The target is an HNH domain-containing protein from a Dehalococcoidia bacterium, and the sequence here may cover just one domain. The site spans strands, loops and neighboring helices.

Target sequence: MAMKACQVCGYSGTSGNLELHHIVPAEISEQAGIPESQTFWLCPSCHREVHSWYNTKVARSTYDLKDKRFRPMSGLELVREYTATFSSFLNYKGYNPSIRLDIDP

Starting design, a 75-residue minibinder: QKKKKSSISKKELRMLAKALIRILRRMGYRYLIIMLKNMSDDDLKDFVKNVADFLSKKTDDEEIKRILEMILEWL

Modelled complex:
């Protein structure tokens, strides 16, 4: 119904060719036992950029202070990691931080 | 034990931790930075050593690898 614009760059294009992006991949939310994450409508360019950003920036391991060694992140740790990584992408793109507040439960 | 490295001063350890923070930020390990900034002095040396060792084996960036190896050499 209403025309949508890319929630990162503002592109609205006459074609309306926006793609739905889950901040946290659905399989990660499922592993963590929580509802699906907030979504953003992105133009194809921004959607490719955020996937590249995730591929580069999302850590999948963390340091265990008790055992003094690295371990895989839990599902909830990954949810936080993806959420923080998306926030850093928005900052990199110069996005308005007010929408970021809706991400942090 | 009697296995002995020269003891690192608190000042030197803090310098190494600051260098590590720059690397962690570049590599996207934001929660490790938070962990480092909130940990006790007792855990700091082991943290810097173990994290630098892990990252040196993970990274393909030659400059980052060299810095991490320098950090390990000081410890």
């Amino acid at each position: 119904m209403a025309m949508k614009a890319c929630q990162v760059c503002g592109y609205s294009g006459t074609s309306g060719n926006l793609e739905l992006h889950h901040i946290v991949p659905a399989e990660i939310s499922e592993q963590a036992g929580i509802p699906e994450s907030q979504t953003f409508w992105l133009c194809p360019s921004c959607h490719r950029e955020v996937h590249s950003w995730y591929n580069t920036k999302v850590a999948r391991s963390t340091y265990d202070l008790k055992d003094k060694r690295f371990r895989p992140m839990s599902g909830l740790e990954l949810v936080r990691e993806y959420t923080a990584t998306f926030s850093s992408f928005l900052n990199y793109k110069g996005y308005n931080p007010s929408i970021r507040l809706d991400i942090d439960p | 034990q009697k296995k002995k490295k020269s003891s690192i001063s608190k000042k030197e350890l803090r310098m190494l931790a600051k260098a590590l923070i720059r690397i962690l930020r570049r590599m996207g390990y934001r929660y490790l930075i938070i962990m480092l900034k909130n940990m006790s002095d007792d855990d700091l040396k082991d943290f810097v050593k173990n994290v630098a060792d892990f990252l040196s084996k993970k990274t393909d960036d030659e400059e980052i690898k060299r810095i991490l190896e320098m950090i390990l050499e000081w410890l």

The target's strands supply S61, T62, Y63, K68 and F70, its loops A59, L65 and M73, and its helices T56, K57, E81, A84, T85 and S88. Every structure and binding outcome here is a model's prediction, with nothing measured in the lab.

A script picks the replacements, and each mutant is built on the current lead, the best design so far. Residues below belong to the binder unless marked as the target's.

## Mutant 1: G28D and F47H

Problem: Loop residue G28 grazes target K57 and E81, while F47 in helix 3 rests against target Y63. What do G28D and F47H do?

Solution: Predicted binding is sharply reduced, and the model cannot place the binder with confidence. Histidine may be too polar for position 47, or the loop may need glycine's flexibility.

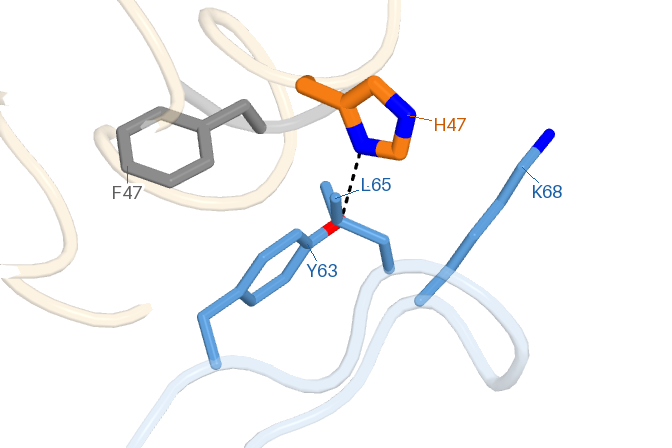
F47H near target Y63, L65 and K68, with the old side chain gray, the new one orange and target residues blue. The close-ups each come from a single predicted structure, whose polar contacts are dashed; the text goes by what most predictions agree on, which may be fewer bonds.

## Mutant 2: Y31D and N50D

Problem: Y31 in helix 2 brushes target E81. N50 in helix 3 lies against target Y63, hydrogen bonding to it and to the backbone of target K68. How do Y31D and N50D fare?

Solution: Predicted binding is improved, and this becomes the current lead. D50 keeps both interactions with target Y63 but loses the backbone bond, and D31 sits near the like charge of target E81. D46 also loses its salt bridge to target K68, and V51 its contact with target Y63. These contacts don't explain the gain.

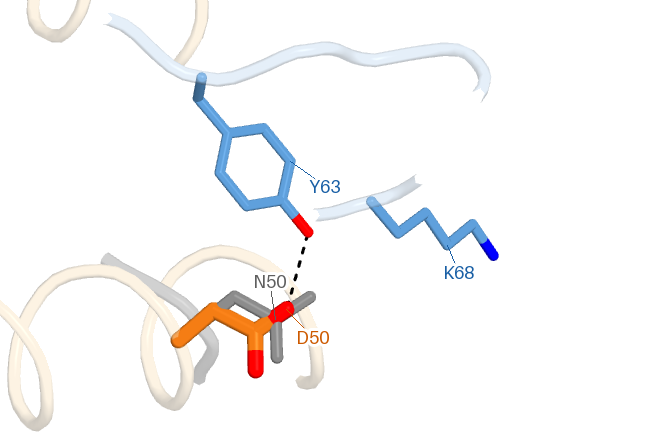
N50D beside target Y63 and K68.

## Mutant 3: Y29V and D50W

Problem: Loop residue Y29 leans on target A59, and D50 hydrogen bonds to target Y63. What follows from Y29V and D50W?

Solution: This mutant is far less likely to bind, by the model, and has no reliable pose. One plausible cause is that bulky tryptophan cannot reproduce aspartate's compact polar contact.

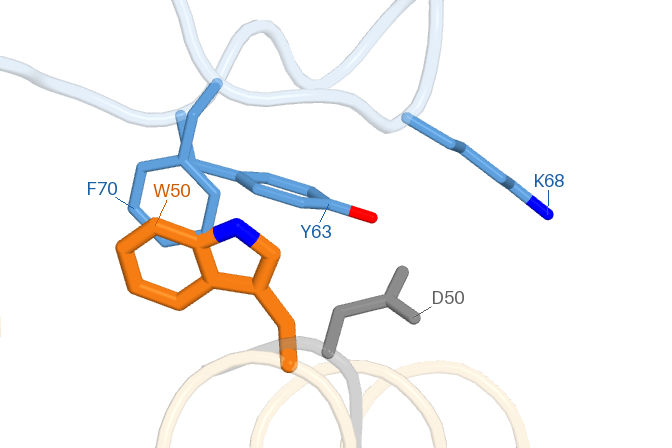
D50W laid onto the earlier design's pose, with target Y63, K68 and F70.

## Mutant 4: F47L and F54Y

Problem: In helix 3, F47 meets target Y63 and F54 meets target F70. What happens with F47L and F54Y?

Solution: Predicted binding is essentially unchanged, so the current lead stays. Both new side chains keep the old packing, which may be why little changes. Y54 adds a hydrogen bond to target S61 and D46 regains its salt bridge, with no evident net benefit.

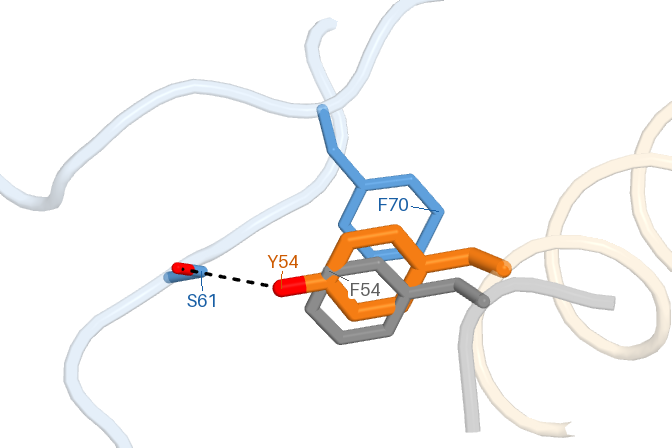
F54Y beside target S61 and F70.

## Mutant 5: L32M and F47S

Problem: L32 in helix 2 sits against target F70, and F47 against target Y63. How does the model respond to L32M and F47S?

Solution: Predicted binding falls steeply, and no dependable pose emerges. Small, polar serine probably leaves the target's tyrosine ring uncovered, though methionine may contribute too.

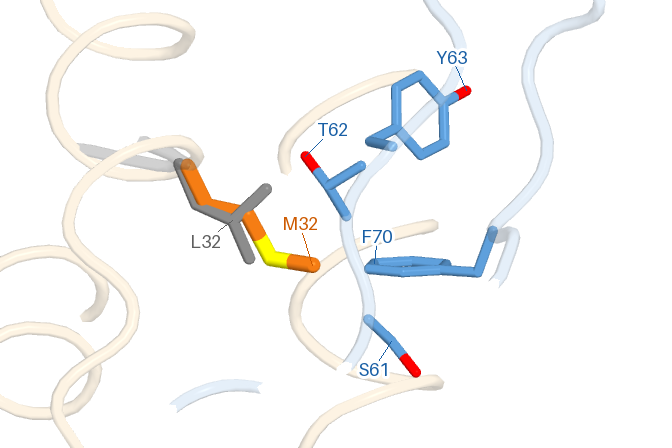
L32M laid onto the earlier design's pose, with target S61, T62, Y63 and F70.

## Mutant 6: R26H and L32N

Problem: R26 in helix 1 makes a backbone hydrogen bond to target K57, and L32 contacts target F70. What comes of R26H and L32N?

Solution: The pair is predicted to diminish binding greatly, leaving the binder's placement uncertain. A backbone bond need not depend on the side chain, so suspicion falls more on asparagine, a polar group in place of a greasy contact.

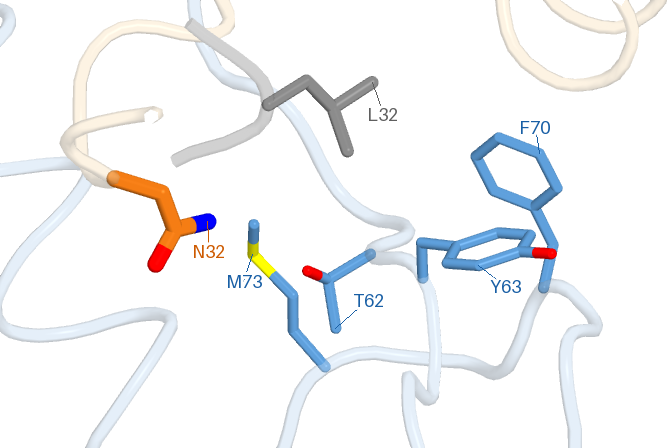
L32N laid onto the earlier design's pose, with target T62, Y63, F70 and M73.

## Mutant 7: M39W and F54I

Problem: Loop residue M39 just reaches target L65, while F54 rests on target F70. Where do M39W and F54I take the design?

Solution: Binding becomes much less likely, by the model, which settles on no convincing complex. Tryptophan may crowd the loop, or branched isoleucine may fall short of the ring that phenylalanine reaches.

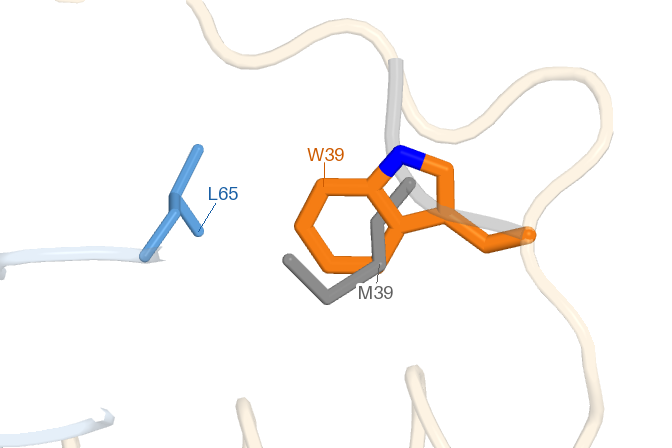
M39W laid onto the earlier design's pose, with target L65.

## Mutant 8: S7E and Y29Q

Problem: Loop residue S7 has no lasting contact with the target, and Y29 leans on target A59. What is the effect of S7E and Y29Q?

Solution: The pair is predicted to boost binding, and both replacements join the current lead. E7 still makes no steady contact, and Q29 only skims target A59 and S61. Position 29 evidently can do without a ring, but the contacts leave the gain unexplained.

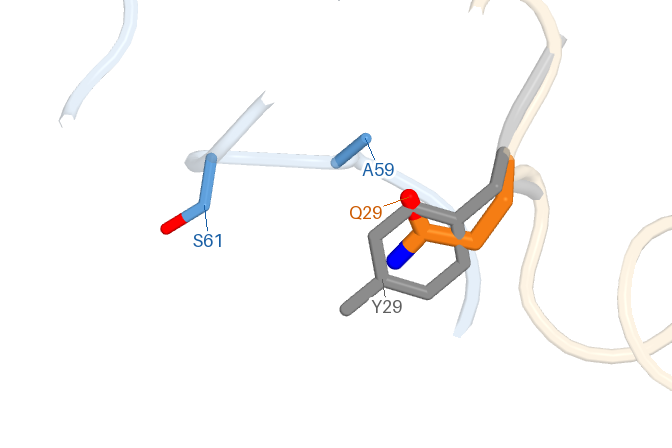
Y29Q beside target A59 and S61.

## Mutant 9: D50E and F54Y

Problem: D50 nestles against target Y63 and hydrogen bonds to it, while F54 now contacts target S61 and F70. How do D50E and F54Y compare?

Solution: Predicted binding is reduced. E50 keeps the hydrogen bond but loses the packing, while Y54 keeps its contacts and bonds to target S61. Since mutant 4 tolerates F54Y, glutamate's extra length is the likelier cause.

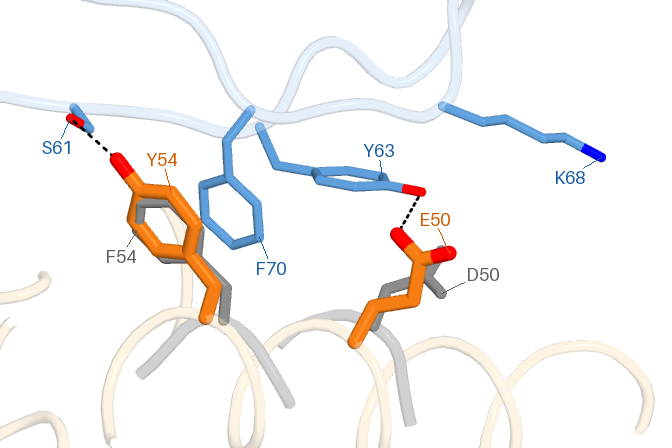
F54Y and D50E with target S61, Y63, K68 and F70.

## Mutant 10: R26Y and F47L

Problem: R26 has its backbone bond to target K57, and F47 touches target Y63. What do R26Y and F47L bring?

Solution: The model finds binding about as likely as before, and neither replacement is kept. Y26 retains the backbone bond and adds contact with target T56, L47 still covers target Y63, and D46 again pairs with target K68. Leucine once more looks like an adequate stand-in at 47.

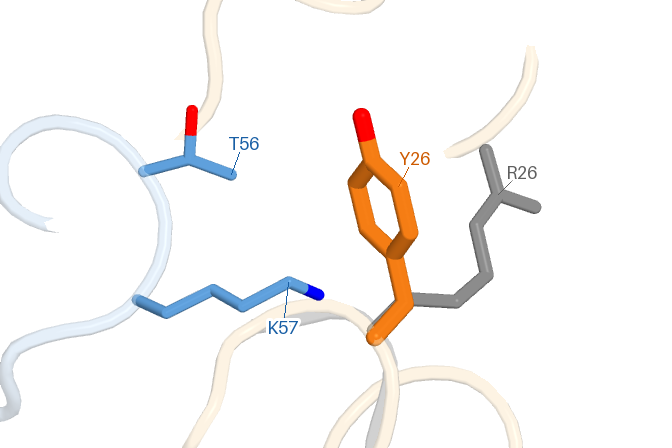
R26Y beside target T56 and K57.

## Mutant 11: R30G and D31S

Problem: In the current lead, R30 of helix 2 forms a salt bridge with target E81, lies against target A84 and hydrogen bonds to target T85. D31 hydrogen bonds to target T62, near the target's acidic E77 and E81. What about R30G and D31S?

Solution: Predicted binding is greatly reduced. G30 makes no stable contact and S31 only grazes target E81, although D46 engages target K68. The lost polar contacts probably outweigh any relief of charge repulsion, and glycine may also loosen the helix.

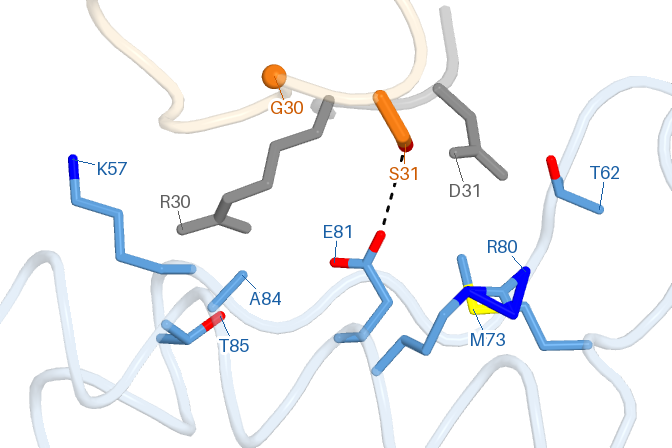
D31S and R30G with target residues including T62, E81, A84 and T85.

## Mutant 12: R25K and L55H

Problem: R25 in helix 1 lightly touches target K57, and L55 in helix 3 has no consistent target contact. How do R25K and L55H play out?

Solution: This mutant is more likely to bind, by the model, and becomes the current lead. K25 still brushes target K57, and H55 just reaches target F70. Such faint contacts offer no clear reason, and neither replacement can be credited alone.

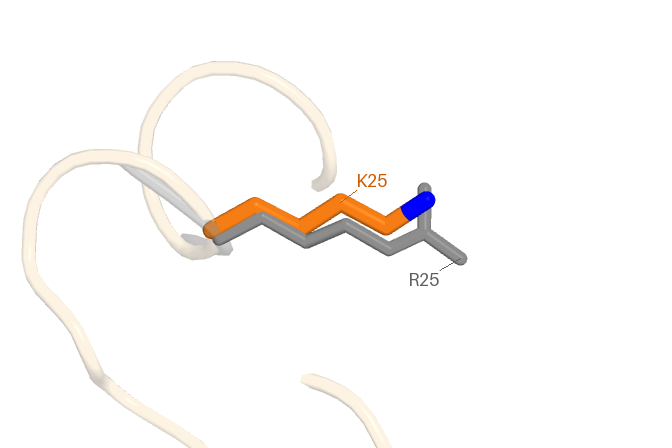
R25K, with no target residue close enough to be drawn.

## Mutant 13: R30T and F47M

Problem: R30 engages target E81, A84 and T85, and F47 rests on target Y63. What results from R30T and F47M?

Solution: Predicted binding drops sharply. M47 still meets target Y63, but T30 loses arginine's contacts, probably because it is too short and uncharged. D31 also loses its bond to target T62, and M35 its packing with target Y63. New salt bridges from D43 and D46 to target K68 do not compensate.

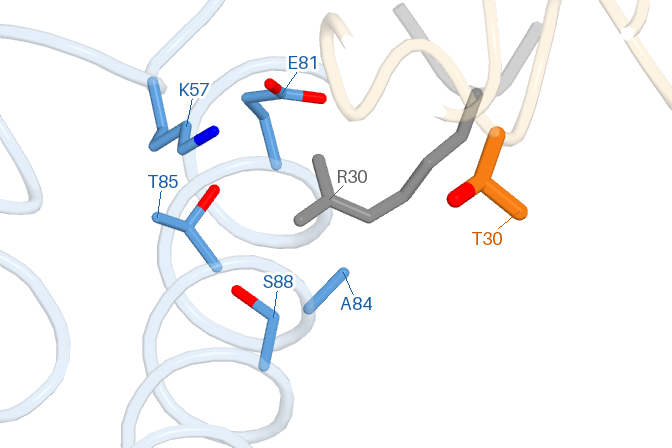
R30T with target K57, E81, A84, T85 and S88.

## Mutant 14: D50N and F54Y

Problem: D50 bonds to target Y63, and F54 lies against target S61 and F70. What happens when D50N restores the starting residue alongside F54Y?

Solution: The pair is predicted to diminish binding severely. N50 keeps both interactions with target Y63, Y54 bonds to target S61, and D46 regains its salt bridge, but R30 loses its links to target E81 and T85. With F54Y tolerated in mutant 4, this suggests that charge at 50 matters, perhaps to how the whole binder sits.

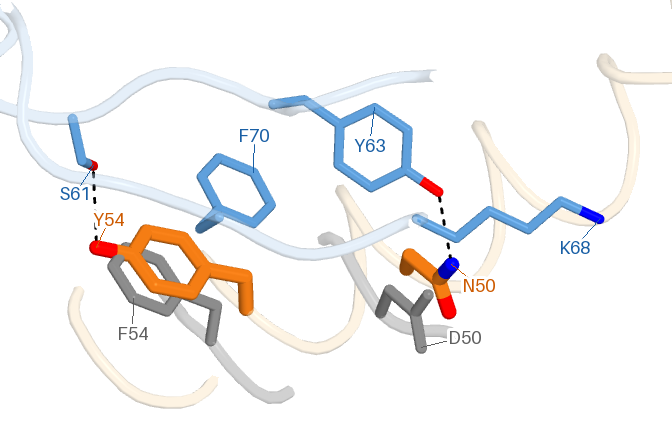
D50N and F54Y with target S61, Y63, K68 and F70.

## Mutant 15: F54Y and L72I

Problem: F54 touches target S61 and F70, while L72 in helix 4 has no steady partner on the target. What do F54Y and L72I do together?

Solution: Predicted binding is about unchanged, and the current lead stands. Y54 stays on target F70 and hydrogen bonds to target S61, while I72 gains no contact. The new bond may only repay the cost of taking the hydroxyl out of water.

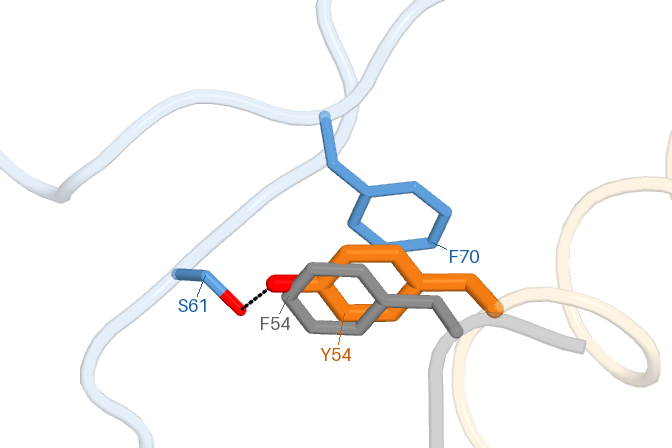
F54Y next to target S61 and F70.

## Mutant 16: R26N and M35N

Problem: R26 makes its backbone bond to target K57, and M35 in helix 2 spans target Y63 and L65. How do R26N and M35N fare?

Solution: By the model, this mutant is far less likely to bind, and its pose is unresolved. Short, polar asparagine seems a poor substitute for methionine against two largely hydrophobic side chains, though R26N may share the blame.

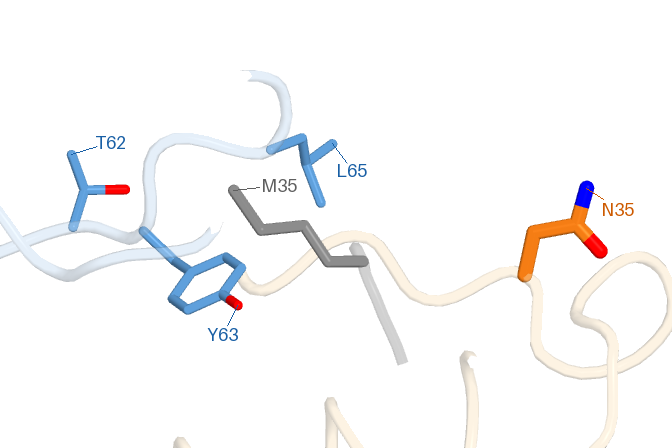
M35N laid onto the earlier design's pose, with target T62, Y63 and L65.

## Mutant 17: D31G and F54W

Problem: D31 hydrogen bonds to target T62 near target E81, and F54 contacts target S61 and F70. What follows from D31G and F54W?

Solution: Predicted binding is strongly reduced. G31 loses the hydrogen bond, and W54 keeps target F70 but not target S61, while the D46 salt bridge returns. Either lost contact could matter, as could a more flexible helix 2.

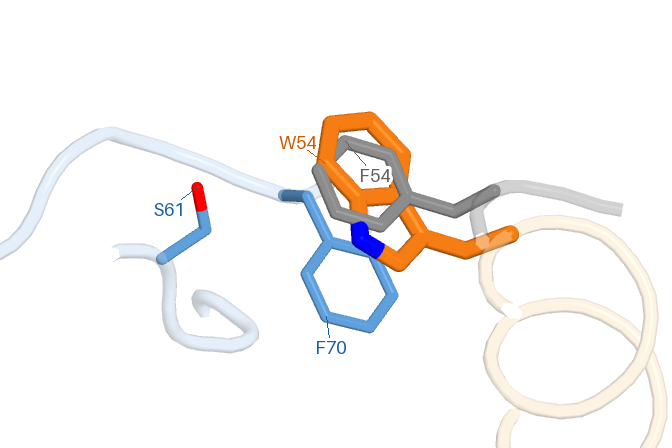
F54W beside target S61 and F70.

## Mutant 18: K25Y and D31M

Problem: K25 skims target K57, and D31 bonds to target T62. What is the effect of K25Y and D31M?

Solution: These replacements are predicted to diminish binding. Y25 remains a glancing contact, and M31 only brushes target T62 and E81. R30 loses its bond to target T85, and M35 its contact with target Y63, so aspartate's hydrogen bond may help position helix 2.

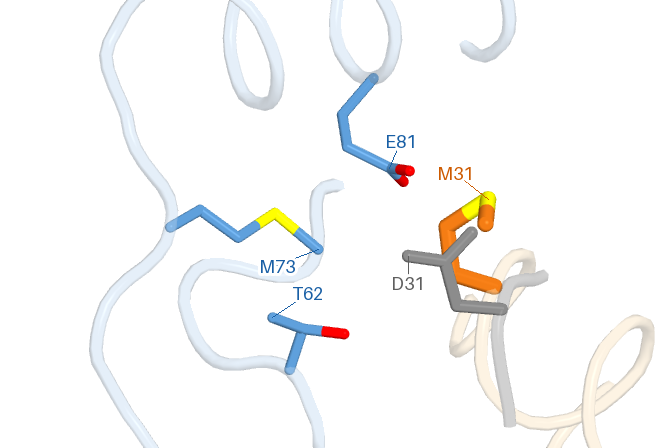
D31M with target T62, M73 and E81.

## Mutant 19: L32M and F47M

Problem: L32 rests on target F70, and F47 on target Y63. What comes of L32M and F47M?

Solution: Predicted binding is reduced by a wide margin. Both methionines keep their partners and D46 regains its salt bridge, so the contacts don't account for the loss. Flexible methionine may fit less snugly or support the binder's fold less well.

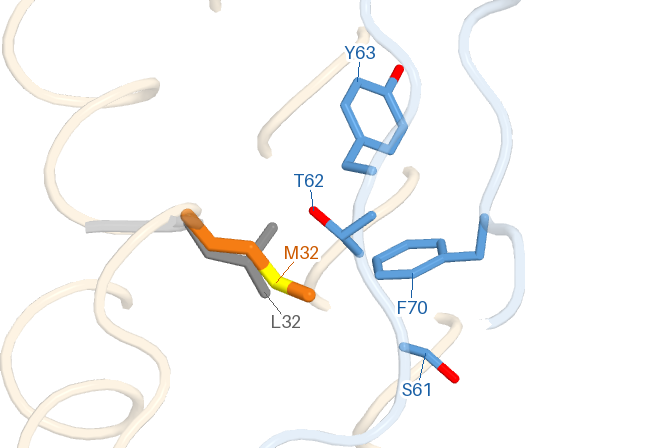
L32M with target S61, T62, Y63 and F70.

## What this target wants

The best design is mutant 12, which carries S7E, R25K, Y29Q, Y31D, N50D and L55H. Its predicted binding is greatly improved over the start, and the model is confident in its interface.

Final sequence: QKKKKSEISKKELRMLAKALIRILKRMGQRDLIIMLKNMSDDDLKDFVKDVADFHSKKTDDEEIKRILEMILEWL

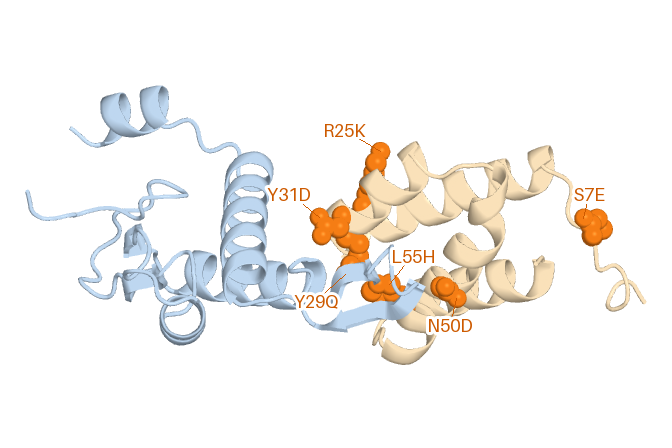
The whole final complex, with the target pale blue, the binder pale orange and side chains that differ from the start as orange spheres.

The predictions favor a hydrophobic patch over the target's aromatic strand residues: L32, V51 and F54 on target F70, F47 on target Y63, and M35 across target Y63 and L65. Leucine at 47 and tyrosine at 54 appear acceptable, without evident gain.

Around that patch, they favor specific polar groups. Arginine at 30 reaches target E81, A84 and T85, aspartate at 31 bonds to target T62 despite the nearby like charge, and aspartate at 50 meets target Y63. At the edge, glutamine at 29 rests on target A59, and either arginine or tyrosine at 26 supports the backbone bond to target K57.

Because the replacements come in pairs, each preference is an inference. With that caution, the predictions argue against polar residues at 32, 35 and 47, methionine at 32 and 47 together, shortening R30, and replacing D31 or D50. They also give no reason to chase a salt bridge to target K68, which returns repeatedly without an improvement in predicted binding.